User: The target is a MoaD/ThiS family protein from Ignisphaera.

Target sequence: MQLKDMGKSLRININIYMDLAKKLGWKNIELVIDKEKTTFNEILSTVKDLKDAIINQLDDYIILINGLNIKLLKGLETEILGDTTIDIFPPAAGGINKH

Starting nanobody: QVKLEESGGGLVQAGRSLRLSCAASEHLSSFALMGWFRQAPGKERESVAVIIISTGITSYADSVKGRFTISRDNAKKTLYLQMNSLKPEDTAVYYCAAKGPRSPYFDSWGQGTQVTVSS

Expert: All structures and binding outcomes here are computed predictions, not measurements.

User: Numbering each chain sequentially, what does Ser103Asn in the nanobody's CDR3 do?

Expert: Predicted affinity is essentially unchanged. Ser103 hydrogen-bonds to the target's Thr85 backbone, whereas Asn103 only grazes that residue, and the binder's Ala61 gains a contact with target Met18. The hydrogen bond seems dispensable, and the starting design remains the parent sequence.

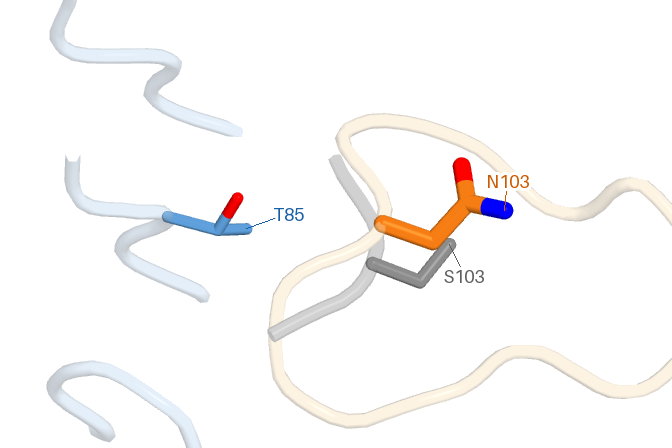
Ser103Asn beside target Thr85, with the old side chain gray, the new one orange and target residues blue. In every panel, a dashed line is a polar contact in that particular model; the text follows the consensus of the predictions, so the two can differ.

User: What about Lys99Ala, also in CDR3?

Expert: It is predicted to be severely damaging. Lys99 forms a salt bridge with the target's Asp87, and the alanine variant has no reliable pose. Alanine has neither charge nor reach, which suggests that this acid needs a partner. Lys99 stays.

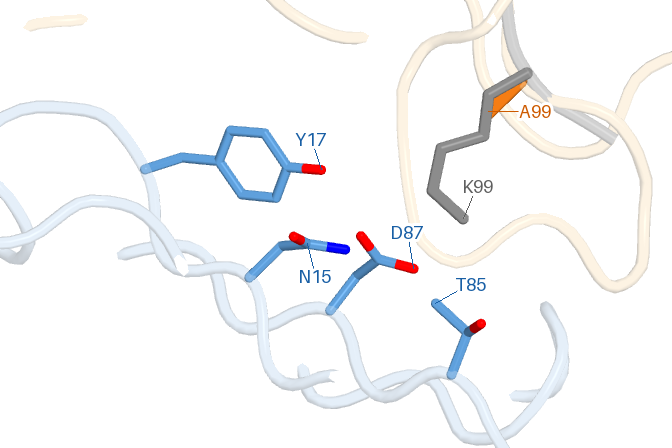
Lys99Ala laid onto the parent's pose, with target Asn15, Tyr17, Thr85 and Asp87.

User: The next step pairs Leu33Trp in CDR1 with Arg102Gln in CDR3. How does it fare?

Expert: It outperforms the parent sequence in silico. Leu33 lies against the target's Leu64, Asp87 and Phe89, while Trp33 sits against Tyr17 and Phe89, where its broad ring plausibly suits two aromatic neighbours. Arg102's hydrogen bond to the target's Thr85 backbone gives way to a faint touch between Gln102 and target Asn66.

The binder also loses Ile52's contact with Leu64, Ser59's packing against Phe89 and Pro104's hydrogen bond with Asn15. Neither mutation can be credited alone, and both are carried forward.

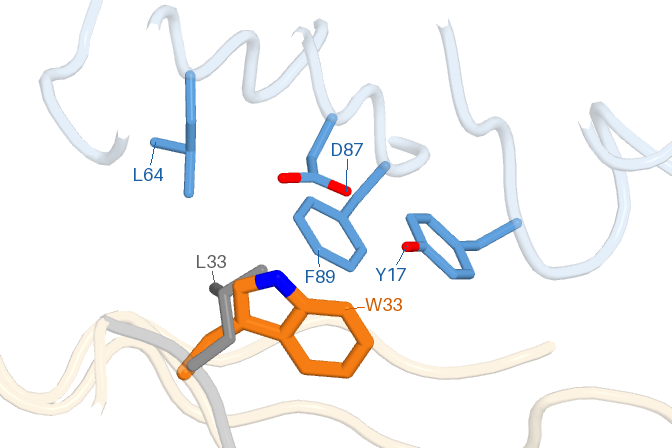
Leu33Trp among target Tyr17, Leu64, Asp87 and Phe89.

User: And Ser59Asp in CDR2 together with Ser103Gln?

Expert: The modelled interaction gets much weaker, and the pair is dropped. In the parent sequence, Ser59 hydrogen-bonds to the backbone of target Pro90, while Ser103 now has no consistent contact. The variant cannot be placed with confidence. Aspartate may be a poor match for a backbone carbonyl in largely nonpolar surroundings, though Gln103 could also contribute.

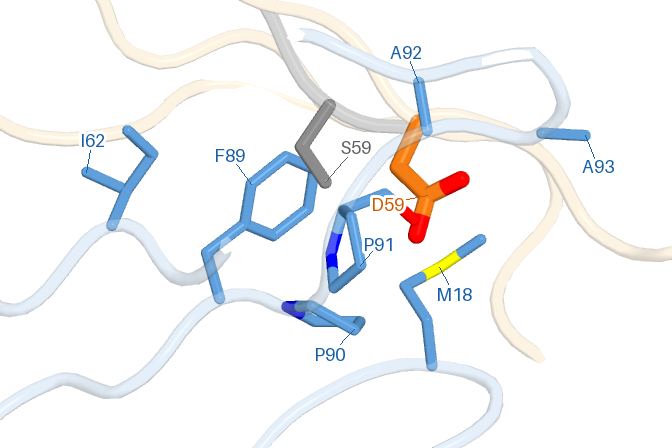
Ser59Asp near target Met18, Ile62, Phe89 and Pro90 to Ala93.

User: How does Ser59His do with Pro101Phe in CDR3?

Expert: This is a far poorer predicted binder, so the parent sequence stands. Ser59 has its bond to target Pro90, and Pro101 just brushes the target's Asn66 and Gly67, but no dependable pose shows what replaces these contacts. Histidine might crowd the serine's site, or losing proline might loosen the loop.

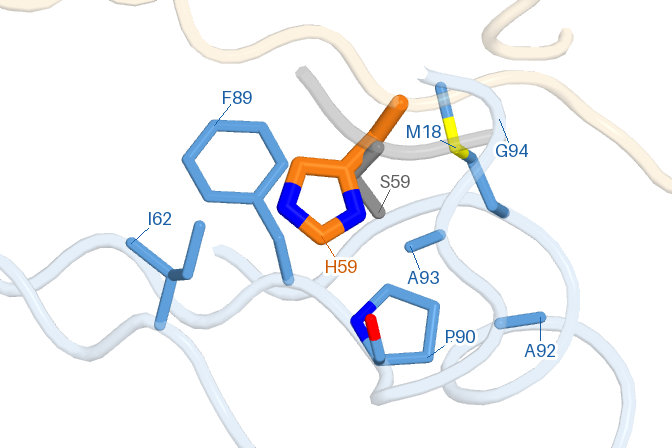
Ser59His near target Met18, Ile62, Phe89, Pro90 and Ala92 to Gly94.

User: What happens with Val50Ser alone, in CDR2?

Expert: Predicted affinity falls sharply. Val50 rests against the target's Met18 and Phe89, and with serine the binding geometry becomes uncertain. A smaller, polar side chain probably leaves that hydrophobic patch poorly covered. Valine is retained.

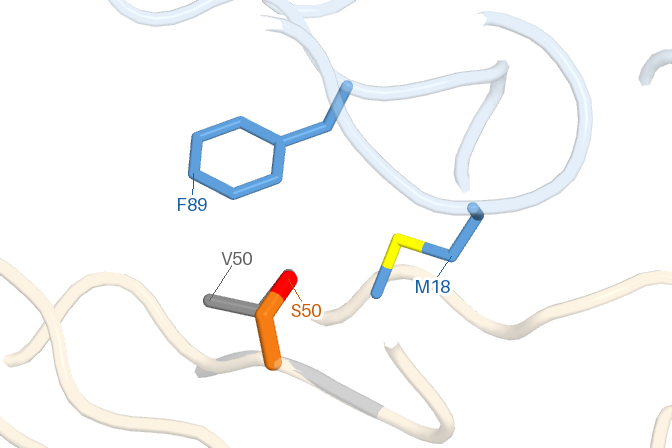
Val50Ser laid onto the parent's pose, with target Met18 and Phe89.

User: Suppose Trp33Tyr comes with Val50Gly.

Expert: That variant underperforms badly in silico and is set aside. Trp33 covers target Tyr17 and Phe89, and Val50 covers Met18 and Phe89, so both mutations shrink side chains that meet the same phenylalanine. No convincing pose emerges. Glycine may be enough to explain this, given the serine result, so tyrosine cannot be judged separately.

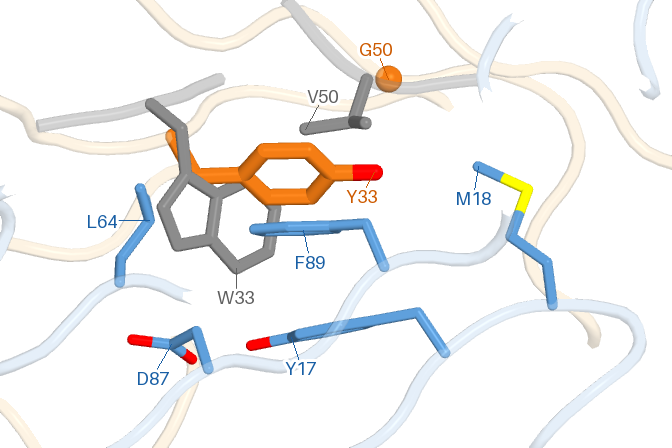
Trp33Tyr and Val50Gly with target Tyr17, Met18, Leu64, Asp87 and Phe89.

User: What does Lys99Ala do now that the parent sequence carries Trp33 and Gln102?

Expert: Again the modelled interaction is far weaker. Alanine cannot form the salt bridge to target Asp87, and the complex has no trustworthy arrangement. The two earlier mutations apparently do not make up for the missing charge, so lysine remains.

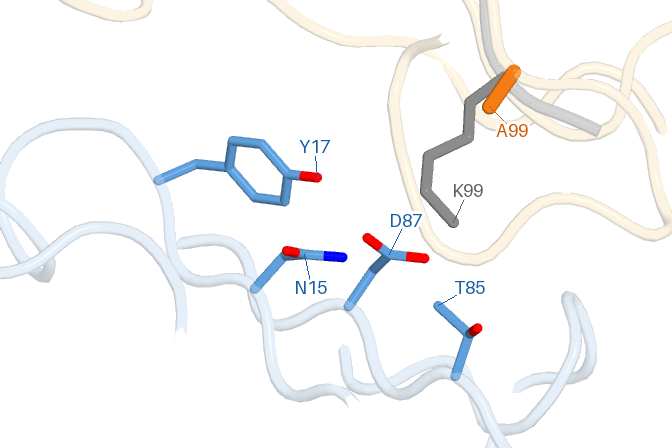
Lys99Ala overlaid on the pose of the Trp33 parent, with target Asn15, Tyr17, Thr85 and Asp87.

User: How about Val50Phe with Ser59Ile?

Expert: Predicted affinity falls, and neither is kept. Phe50 retains valine's contacts with target Met18 and Phe89 and adds Tyr17. Ile59 trades the hydrogen bond to Pro90 for packing against the target's Met18, Ile62 and Phe89. The pose shifts, and binder Ile52 regains target Leu64. The extra hydrophobic contact may not repay the lost bond or the displacement.

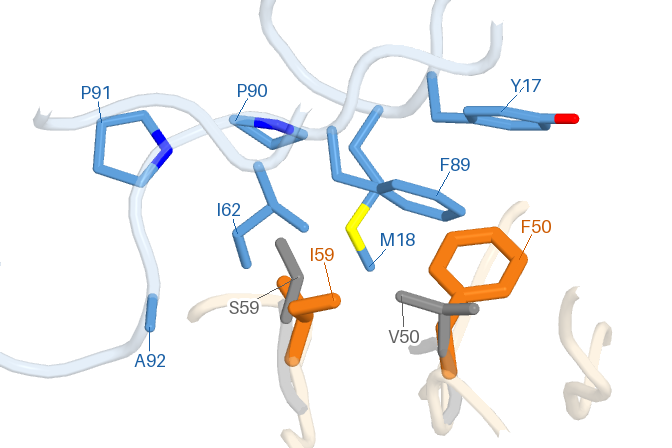
Ser59Ile and Val50Phe with target Tyr17, Met18, Ile62 and Phe89 to Ala92.

User: What comes of Ser59Tyr plus Lys99Arg?

Expert: Together they are predicted to be highly damaging, and the parent sequence is unchanged. Ser59 and Lys99 make polar links to the target's Pro90 backbone and Asp87, and the variant yields no credible pose. Arginine preserves the positive charge while tyrosine is much bulkier than serine, so Tyr59 is the likelier cause, though this step cannot separate them.

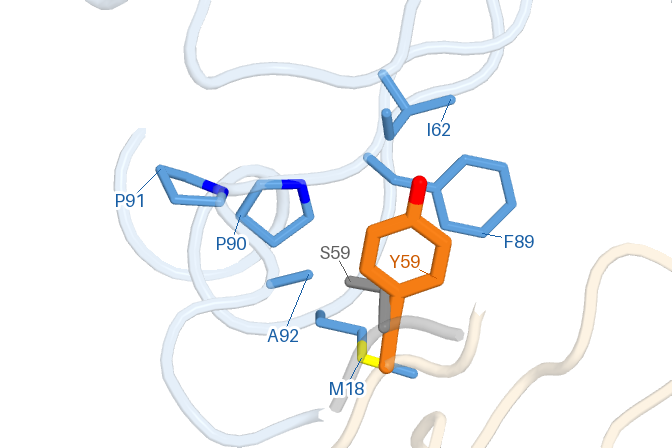
Ser59Tyr near target Met18, Ile62 and Phe89 to Ala92.

User: And Ala32Pro in CDR1 with Ser59Gly?

Expert: The pair makes a much poorer predicted binder and is discarded. Ala32 only skims target Gly67, while Ser59 supplies the hydrogen bond to Pro90. The variant's placement is unresolved. Glycine has no hydroxyl to offer, and proline could distort the backbone next to Trp33, so either may be responsible.

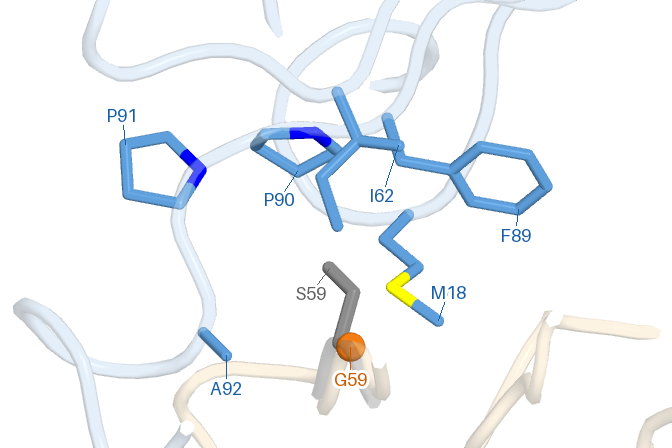
Ser59Gly near target Met18, Ile62 and Phe89 to Ala92.

User: What if Trp33Leu is combined with Lys99Asn?

Expert: Predicted affinity drops steeply, so Trp33 and Lys99 stay. The mutations remove the ring lying against target Tyr17 and Phe89 and the charge facing Asp87, and no reliable pose remains. Leucine is compatible with a pose in the starting design, which casts more suspicion on the short, neutral asparagine.

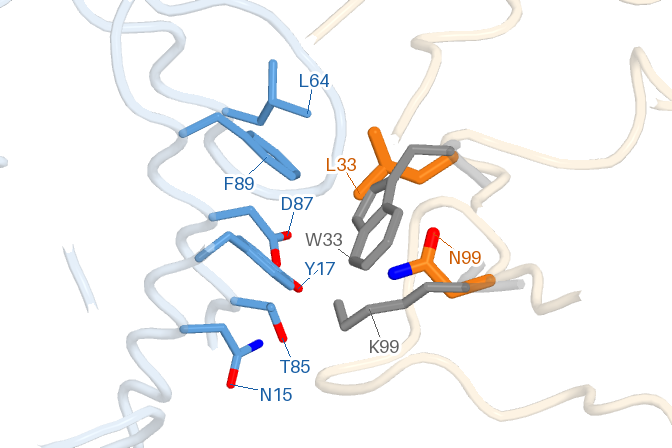
Trp33Leu and Lys99Asn with target Asn15, Tyr17, Leu64, Thr85, Asp87 and Phe89.

User: What does Lys99Arg do by itself?

Expert: The modelled interaction gets stronger, and this variant becomes the parent sequence. Arg99 keeps the salt bridge to target Asp87 and also packs against Thr85 and Asp87, with a shift in pose. Its broad guanidinium group probably supplies more surface along with the charge. This also points to Tyr59 as the problem in the earlier pairing.

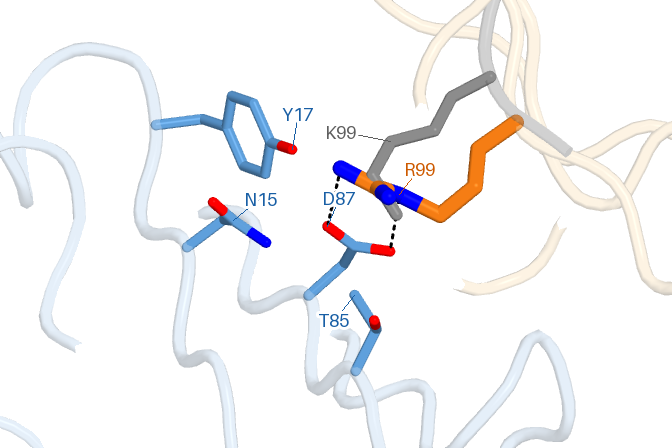
Lys99Arg with target Asn15, Tyr17, Thr85 and Asp87.

User: Next is Ile52Met, in CDR2.

Expert: It underperforms by a wide margin in silico and is not adopted at this step. Ile52 nestles against the target's Ile62 and Phe89, whereas the methionine variant has no well-defined pose. Both side chains are hydrophobic and similar in size, and the contacts do not explain so large a loss.

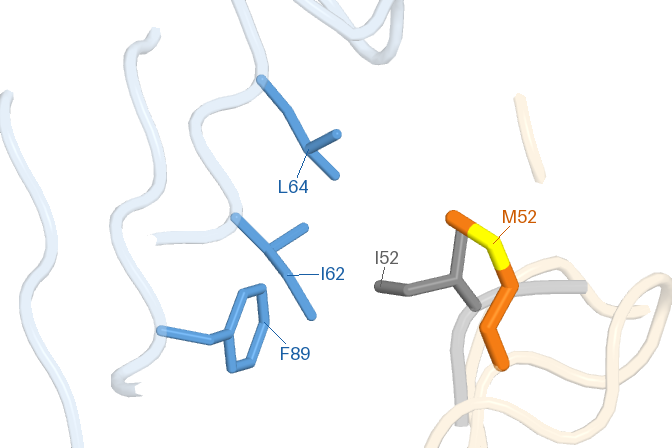
Ile52Met with target Ile62, Leu64 and Phe89.

User: How does Pro101Tyr fare?

Expert: It is predicted to be advantageous and is carried forward. Pro101 has no lasting contact in this parent sequence, but Tyr101 lies against the target's Gly67 and Leu68. Glycine leaves the backbone exposed, which may give a flat ring room to settle beside the leucine. Nearby, binder Ser103 gains a hydrogen bond to the target's Asp83 backbone, and binder Tyr105 meets Thr85.

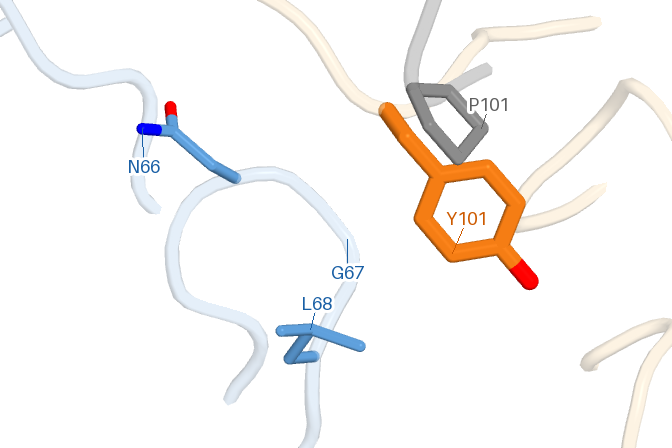
Pro101Tyr with target Asn66, Gly67 and Leu68.

User: And its neighbour, Gln102Asn?

Expert: The mutation is predicted to be tolerated, with no clear gain, so Gln102 stays. Neither amide holds a steady contact with the target. The new contacts of binder Ser103 and Tyr105 disappear, which suggests that they contribute little and that Tyr101's own packing matters more.

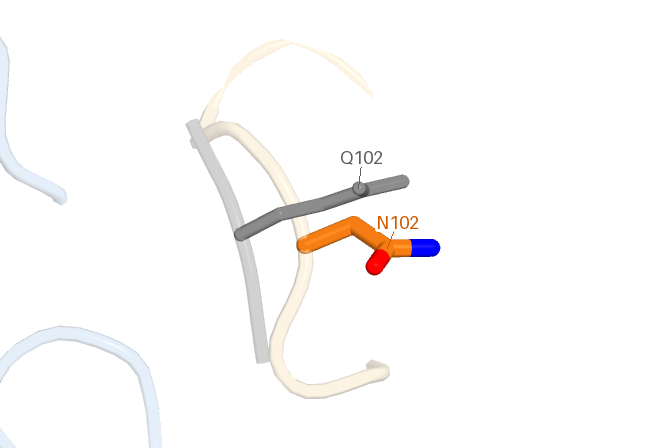
Gln102Asn, with no target residue close enough to be drawn.

User: What about Ile52Met together with Phe106Leu in CDR3?

Expert: Predicted affinity rises, and both are kept. Met52 preserves isoleucine's contacts with target Ile62 and Phe89 and also reaches Leu64. Position 106 has no persistent contact with either side chain. Binder Trp33 gains Leu64 and Gln102 settles against target Asn66, while Arg99's packing on Asp87 and the Ser103 and Tyr105 contacts are lost.

Methionine alone is strongly unfavorable in the earlier prediction, so its fit seems to depend on context. Tyr101, Leu106 or both could make the difference.

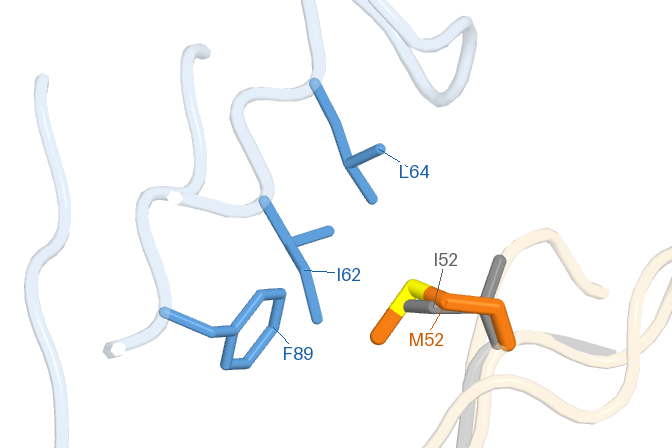
Ile52Met in the Tyr101 background, with target Ile62, Leu64 and Phe89.

User: Which design is best overall?

Expert: This one, a far better predicted binder than the start, with a confidently modelled interface. It carries Leu33Trp, Ile52Met, Lys99Arg, Pro101Tyr, Arg102Gln and Phe106Leu.

Final sequence: QVKLEESGGGLVQAGRSLRLSCAASEHLSSFAWMGWFRQAPGKERESVAVIMISTGITSYADSVKGRFTISRDNAKKTLYLQMNSLKPEDTAVYYCAARGYQSPYLDSWGQGTQVTVSS

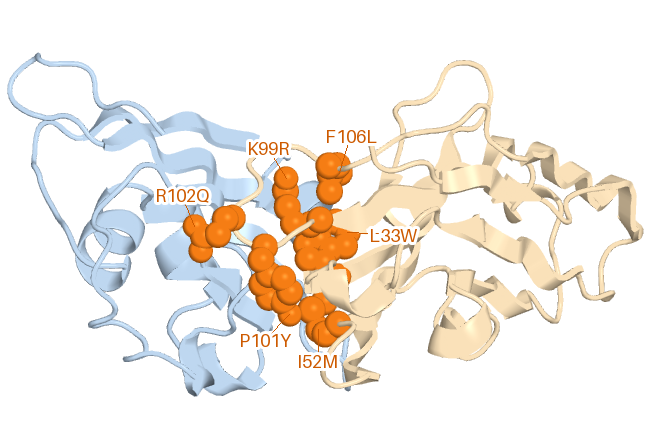
The whole final complex, with the target pale blue, the binder pale orange and the side chains that differ from the start as orange spheres.

User: What does this target want from a binder?

Expert: The predictions favor hydrophobic cover for the target's Tyr17, Met18, Ile62, Leu64 and Phe89. The binder provides it with tryptophan at 33, compact valine at 50 and a nonpolar chain at 52, where methionine suits only one of the two backgrounds tried. They also favor a long, positive side chain at 99 facing target Asp87, preferably arginine, which in the final model also hydrogen-bonds to target Tyr17. Tyrosine at 101 extends the interface over the target's Gly67 and Leu68.

Serine looks safest at 59, bonded to the target's Pro90 backbone: every variant replacing it fares worse, although each includes another mutation. The framework contributes too, with binder Glu44 and Glu46 pairing with target Lys27 and Lys22, and Ser47 bonding to the Met18 backbone, but these positions are untested. Binder positions 102 and 103 seem to accept modest polar swaps.

The predictions argue against removing the charge at 99, putting a tiny or polar residue at 50, or adding bulk at 50 and 59 together.